The target is the pyrin domain of human NACHT, LRR and PYD domains-containing protein 2.

Target sequence: MVSSAQMGFNLQALLEQLSQDELSKFKYLITTFSLAHELQKIPHKEVDKADGKQLVEILTTHCDSYWVEMASLQVFEKMHRMDLSERAKDEVRE

Starting antibody Fv, numbered sequentially along each chain: VH: QITLKESGPTLVKPTQTLTLTCTVSGFSLTRYVVHWIRQPPGKALEWLGVILYTGNAYYNAAFMSRLTITKDNSKNQVVLTMNNMDPVDTATYYCAREIFLSRGLEYWGQGTLVTVSS VL: DIQMTQSPSSLSASVGDRVTITCKASQDVGILFAWYQQKPGKAPKLLIYDISKRATGVPDRFSGSGYGTDFTFTISSLQPEDIATYFCQQGYSFPLTFGQGTKLEIK

Folding the sequences together gives this model.
């Protein structure tokens, strides 16, 4: 049973809205240009084959869920997927 | 009702250690993060650091060598410790809670003026 | 550190005037951008977060806009109670950084 750190929004569900090309871009951006140094240390081969659920597990294993949340929102913005970042914030507010 | 309140000494001599306590109410330190910010008289706000809901703390590099932030979730307290105080550290010290996921600081304590002088 | 350069540093205007304050970040801060009001002896009050969203209870004469590095705060019709210092804040990276402030006075 995976007892992942509970985030304030469902990152897995948002990642599942991405196409495969978009998911690959997300993986690249979050491990390369993330505002969290811990995420930049994740080897790219560790995430290459991850689906959305596996990716969330990998990110939260390497980094405080607070940083995973913030970095994910910033990557969605950089990908021009503002709709996903706004959805995440709406979940927390509601 | 969400509140934060800073408490501790208002006068500190140079080289002494400052300890300030932020007591929070109306929210859980296991779900929200608390920042420490200061404002020297007539000057801009300076961010000092944050303690995350996990207990990890992050500091402004300018203060990192002499700054410690800790918390006690069960007592609803966040504690700022700043060593080797200097007159330039005279400021009003605030604790504040961010809006979750937006980094805007929505709730602030009233602040406490700490004067560092001989 | 991300620098926040605010303009102007002080401003004098009449009741009913449209007031505009600008803030420039030294790099892109995404949407993690906020505006505060601070009156003498008081803690800052959050007015605008996420560039353009008003905080709870903030009158709609206060607005924010911008993208990238250039941000604007507007009071559409200045009221006497709006005398304060206003400042911007980026939340993209630690340390959080604040503009130096714009002191707003009534003529």
């Amino acid at each position: 049973m995976v007892s992942s750190a509970q985030m304030g929004f469902n990152l897995q569900a948002l990642l599942e809205q991405l196409s495969q090309d978009e998911l690959s871009k997300f993986k690249y951006l979050i491990t390369t240009f993330s505002l969290a140094h811990e995420l930049q240390k994740i080897p790219h081969k560790e995430v290459d084959k991850a689906d959305g659920k596996q990716l969330v597990e990998i990110l939260t294993t390497h980094c405080d869920s607070y940083w995973v949340e913030m970095a994910s929102l910033q990557v969605f913005e950089k990908m021009h997927r503002m709709d996903l970042s706004e959805r995440a914030k709406d979940e927390v507010r509601e | 009702q969400i509140t934060l309140k800073e408490s501790g000494p208002t006068l500190v001599k140079p080289t002494q250690t400052l300890t300030l306590t932020c007591t929070v109410s109306g929210f859980s330190l296991t779900r929200y993060v608390v920042h420490w910010i200061r404002q020297p008289p007539g000057k801009a706000l300076e961010w000092l650091g944050v303690i995350l809901y996990t207990g990890n703390a992050y500091y402004n590099a300018a203060f990192m060598s002499r700054l410690t932030i800790t918390k006690d979730n069960s007592k609803n307290q966040v504690v700022l410790t700043m060593n080797n105080m200097d007159p330039v550290d005279t400021a009003t010290y605030y604790c504040a809670r961010e809006i979750f996921l937006s980094r805007g600081l929505e709730y602030w304590g009233q602040g406490t003026l700490v004067t560092v002088s001989s | 550190d991300i620098q926040m350069t605010q303009s102007p540093s002080s401003l004098s205007a009449s009741v009913g005037d449209r007031v505009t304050i600008t803030c420039k970040a030294s790099q892109d801060v995404g949407i993690l951008f906020a505006w505060y009001q601070q009156k003498p002896g008081k803690a800052p009050k959050l007015l605008i977060y996420d560039i353009s969203k008003r905080a709870t209870g903030v009158p709609d004469r206060f607005s924010g806009s911008g993208y990238g590095t250039d941000f604007t705060f507007t009071i559409s019709s200045l009221q006497p109670e709006d005398i304060a210092t206003y400042f911007c804040q980026q939340g993209y990276s630690f340390p959080l950084t604040f503009g130096q402030g714009t002191k707003l006075e009534i003529k």

All structures and binding effects here are model predictions, so experiments might show something different.

The first design combines heavy-chain T54N and R103P. In the parent, Thr54 hydrogen-bonds to target Asp64, while Arg103 hydrogen-bonds to target Tyr66 and rests against Met70. The variant's predicted grip on the target loosens sharply. No reliable bound structure emerges, but proline cannot keep arginine's hydrogen bond and may distort the loop.

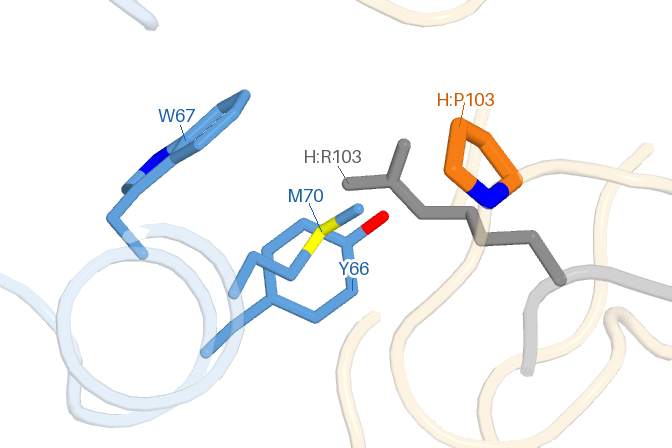
Heavy-chain R103P near target Tyr66, Trp67 and Met70, with the old side chain gray, the new one orange and target residues blue. Throughout, dashed lines are the polar contacts of just the one model drawn; only those that persist from model to model count as bonds in the text.

Heavy-chain L52W comes with light-chain F94Q. Leu52 lies against target Asp64 and Tyr66, and Phe94 against target Trp67. Predicted affinity falls far below the parent's. The antibody cannot be placed with confidence, so crowding by tryptophan and loss of an aromatic contact are only possible explanations.

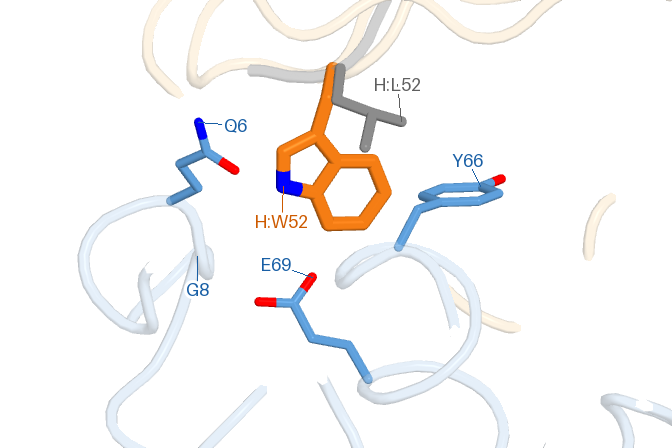
Heavy-chain L52W near target Gln6, Gly8, Tyr66 and Glu69, with the old binder overlaid on the new pose.

The next design pairs heavy-chain I99Q with light-chain I31K. Ile99 has no stable target contact, while Ile31 touches target Glu77 and Met82 and hydrogen-bonds to Glu77 through its backbone. Compared with the parent, its modelled binding is about equivalent. Gln99 remains unengaged and Lys31 only grazes target Glu86, suggesting that the old contacts are dispensable. Neither mutation is kept.

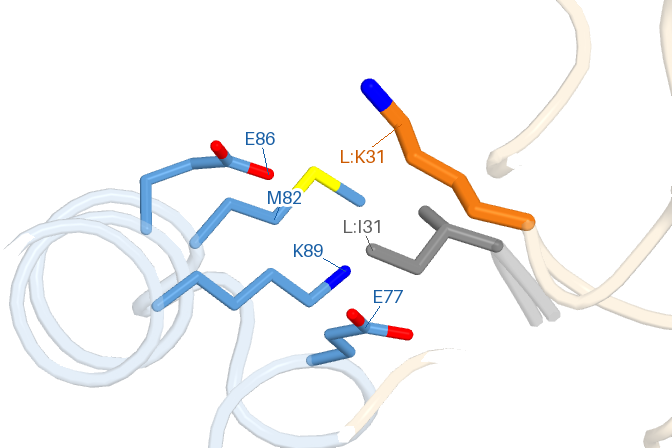
Light-chain I31K with target Glu77, Met82, Glu86 and Lys89.

Heavy-chain Y53R and T54S alter neighbors in CDR-H2. Tyr53 leans on target Tyr66 and hydrogen-bonds to Glu69, and Thr54 bonds to target Asp64. On this prediction, the pair would make binding stronger, and the design becomes the parent. Arg53 forms a salt bridge with target Glu69 and a hydrogen bond with Ser65, while Ser54 keeps the bond to target Asp64. Shedding a rigid ring and a methyl group may ease the fit against this acidic patch, though neither mutation can be credited alone.

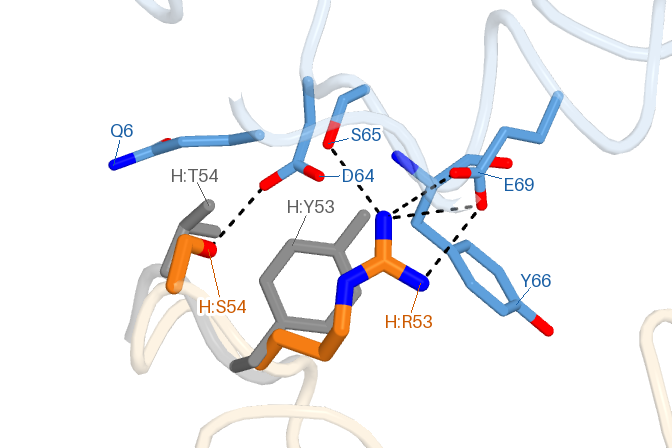
Heavy-chain Y53R and T54S with target Asp64, Ser65, Tyr66 and Glu69.

Heavy-chain F100Q replaces a CDR-H3 ring that rests on target Val92. The prediction is a probable improvement, and the mutation is carried forward. Gln100 retains that contact and adds a backbone hydrogen bond to target Arg93, which now also meets heavy-chain Ile99 and forms a salt bridge with light-chain Asp50. A flexible polar side chain probably lets the loop settle closer to this charged region.

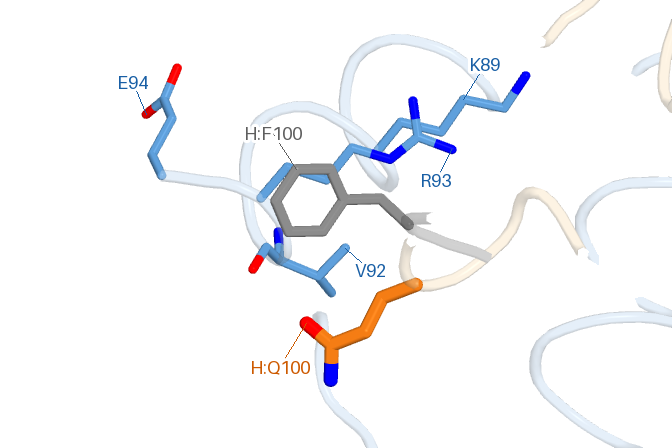
Heavy-chain F100Q with target Lys89, Val92, Arg93 and Glu94.

Heavy-chain L52V is then combined with R103P. Leu52 contacts target Asp64 and Tyr66, while Arg103 bonds to target Tyr66 and touches Met70. The modelled grip loosens, so the parent stays. Val52 still reaches target Tyr66 and Pro103 still reaches target Met70, but the arginine's hydrogen bond is gone. Its loss, or a stiffened loop, may explain the decline.

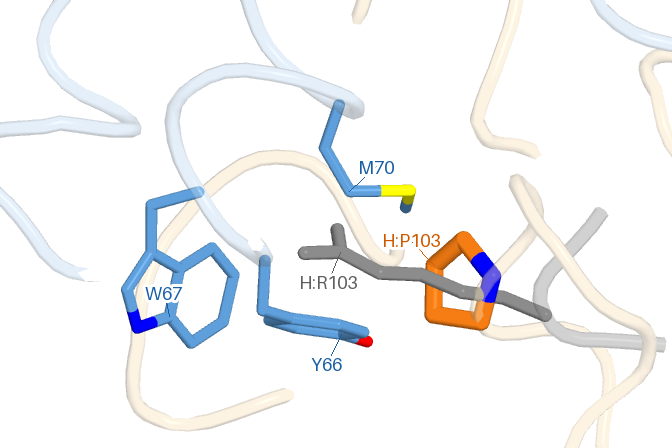
Heavy-chain R103P with target Tyr66, Trp67 and Met70.

Light-chain F94M changes a CDR-L3 residue lying against target Tyr66 and Trp67. Computed affinity shows no real departure from the parent, which is retained. Met94 keeps the contact with target Trp67, so a nonaromatic hydrophobic side chain seems sufficient.

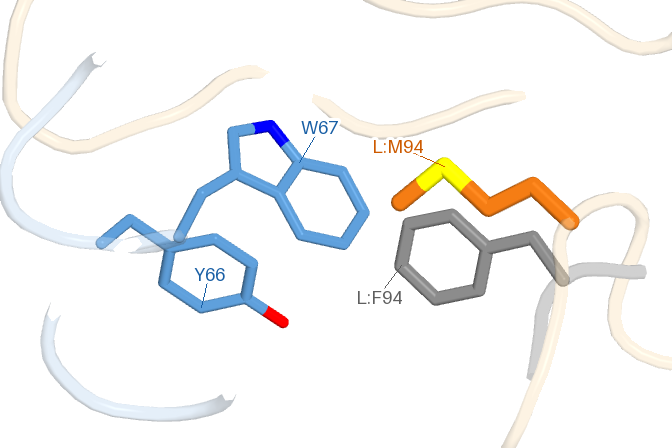
Light-chain F94M beside target Tyr66 and Trp67.

Heavy-chain R53T replaces the arginine that pairs with target Glu69, bonds to Ser65 and touches Ala5 and Tyr66. Set against the parent, its predicted binding is about equal, and it is not adopted. Thr53 merely brushes target Ala5. The salt bridge appears unnecessary, or perhaps new contacts compensate, such as a hydrogen bond from heavy-chain Tyr58 to target Glu38.

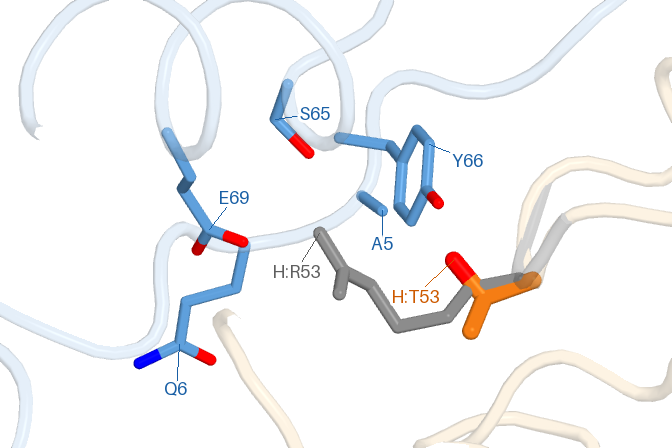
Heavy-chain R53T with target Ala5, Ser65, Tyr66 and Glu69.

Heavy-chain Y58W and L101W introduce two tryptophans. Tyr58 touches and hydrogen-bonds to target Trp67, while Leu101 nestles among target Phe9, Glu69, Leu73, Ala88, Lys89 and Val92. On this prediction, the mutations would weaken binding. Trp58 keeps its contact but loses the hydrogen bond. Trp101 reaches target Gly8 and Met70 and bonds to Glu69, yet heavy-chain Ile99 and Gln100 let go of target Arg93. Either mutation could be responsible.

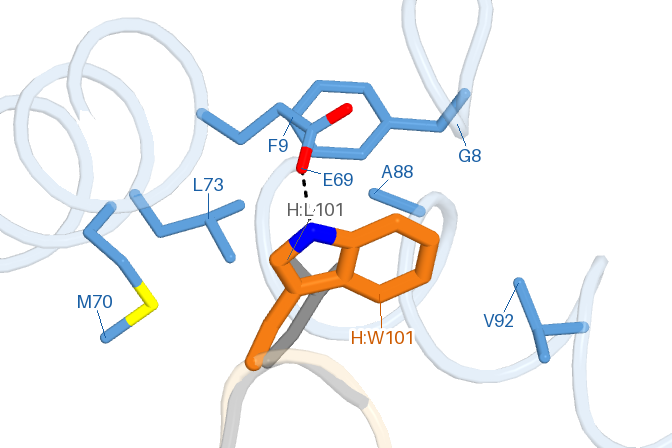
Heavy-chain L101W among target Phe9, Glu69, Met70, Leu73 and Val92.

Heavy-chain I99L comes with light-chain G30D. Ile99 touches target Arg93 in this parent, and Gly30 has no lasting contact. A slight improvement is predicted, and both mutations pass into the parent. Leu99 stays against target Arg93, joined by light-chain Tyr49, while Asp30 skims target Gln74. A snugger fit around that arginine may help, but the two contributions cannot be separated.

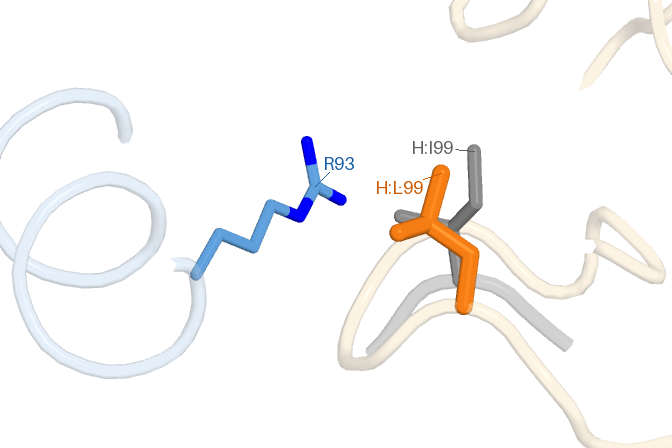
Heavy-chain I99L beside target Arg93.

Heavy-chain L52E changes a leucine that now rests on target Tyr66. The predicted grip loosens greatly. Glu52 preserves that contact but brings a negative charge close to target Asp64, which loses its hydrogen bond with heavy-chain Ser54. Repulsion between the carboxylates is the likely cause.

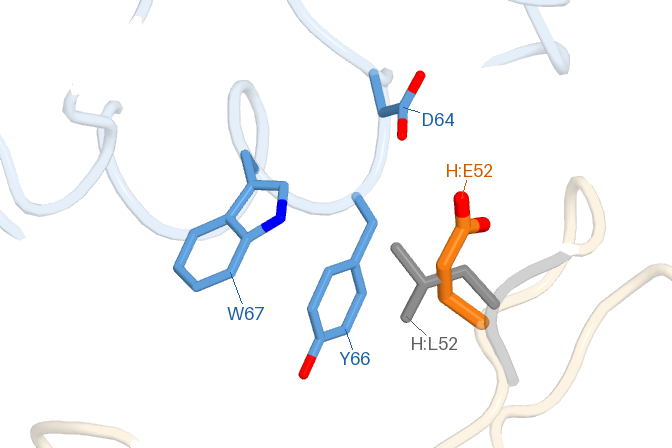
Heavy-chain L52E with target Asp64, Tyr66 and Trp67.

Heavy-chain N56K replaces a hydrogen-bond partner of target Asp64. Expected affinity is about level with the parent, which stays. Lys56 hardly reaches the aspartate and forms no salt bridge, suggesting that the original bond contributes little.

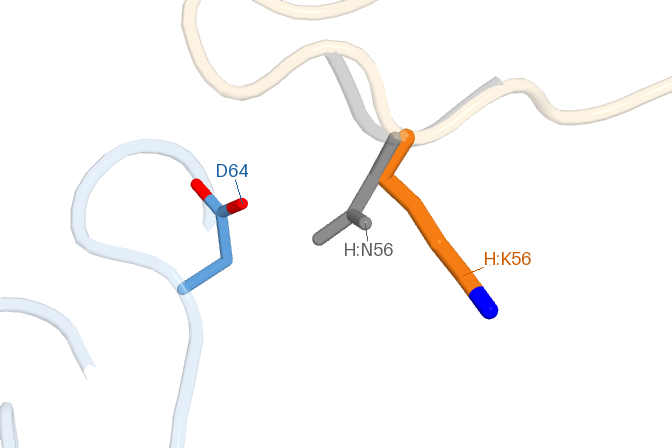
Heavy-chain N56K beside target Asp64.

Heavy-chain L101W is tried alone, in the largely hydrophobic site lined by target Phe9, Leu73, Ala88 and Val92. Measured against the parent only by prediction, its binding is judged worse. Trp101 again gains a hydrogen bond to target Glu69, but heavy-chain Leu99 and Gln100 lose target Arg93, and Gln100 also leaves target Val92. The larger ring probably displaces the loop, costing its neighbors more than it gains.

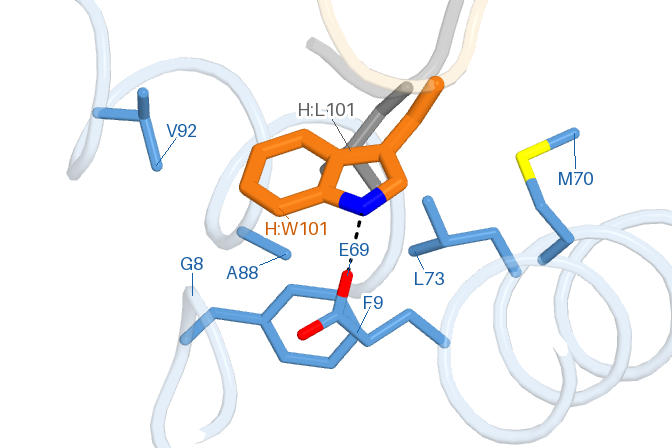
Heavy-chain L101W with target Phe9, Glu69, Leu73, Ala88 and Val92.

Heavy-chain L52V and Y58L change the leucine on target Tyr66 and the tyrosine bonded to target Trp67. On this prediction, binding would be little different, and the parent is kept. Val52 touches target Asp64, Tyr66 and Trp67, and Leu58 meets target Trp67 without a hydrogen bond. Valine's tolerance here points toward proline as the cause of the earlier decline with L52V and R103P.

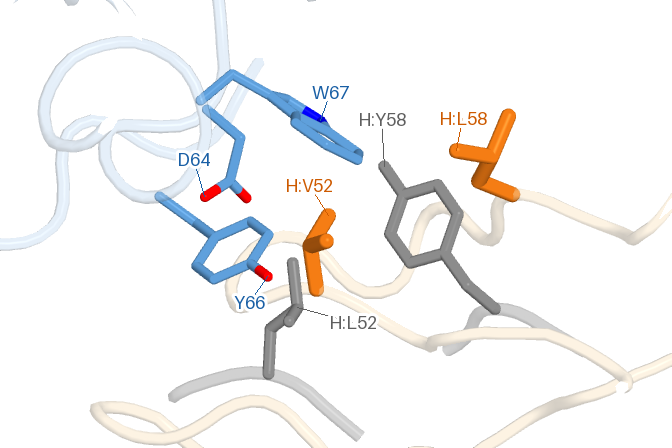
Heavy-chain L52V and Y58L with target Asp64, Tyr66 and Trp67.

The best design overall carries heavy-chain Y53R, T54S, I99L and F100Q with light-chain G30D, and is predicted to bind far better than the start.

Its sequence: VH: QITLKESGPTLVKPTQTLTLTCTVSGFSLTRYVVHWIRQPPGKALEWLGVILRSGNAYYNAAFMSRLTITKDNSKNQVVLTMNNMDPVDTATYYCARELQLSRGLEYWGQGTLVTVSS VL: DIQMTQSPSSLSASVGDRVTITCKASQDVDILFAWYQQKPGKAPKLLIYDISKRATGVPDRFSGSGYGTDFTFTISSLQPEDIATYFCQQGYSFPLTFGQGTKLEIK

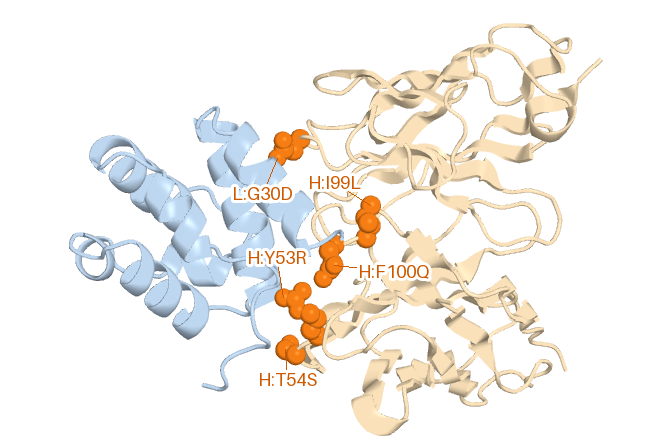
The whole final complex, with the target pale blue, the binder pale orange and side chains that differ from the start as orange spheres.

The predictions favor a binder that surrounds target Tyr66 and Trp67 while seating CDR-H3 against target Leu73, Val92 and Arg93. In that heavy-chain loop, they favor leucine at 101, glutamine over phenylalanine at 100, an aliphatic residue at 99, and Arg103 alongside Glu98 to hydrogen-bond with target Tyr66. Light-chain Asp50 complements target Lys89 and Arg93.

Around the target's aromatic pair, they favor a modest hydrophobic side chain at heavy-chain 52 and phenylalanine or methionine at light-chain 94. Heavy-chain Ser54 supplies a small hydrogen-bond partner for target Asp64, while heavy-chain 53 accepts arginine or threonine and 56 accepts asparagine or lysine. They argue against a negative charge at heavy-chain 52, tryptophan at heavy-chain 101 and, from paired mutations only, proline at heavy-chain 103.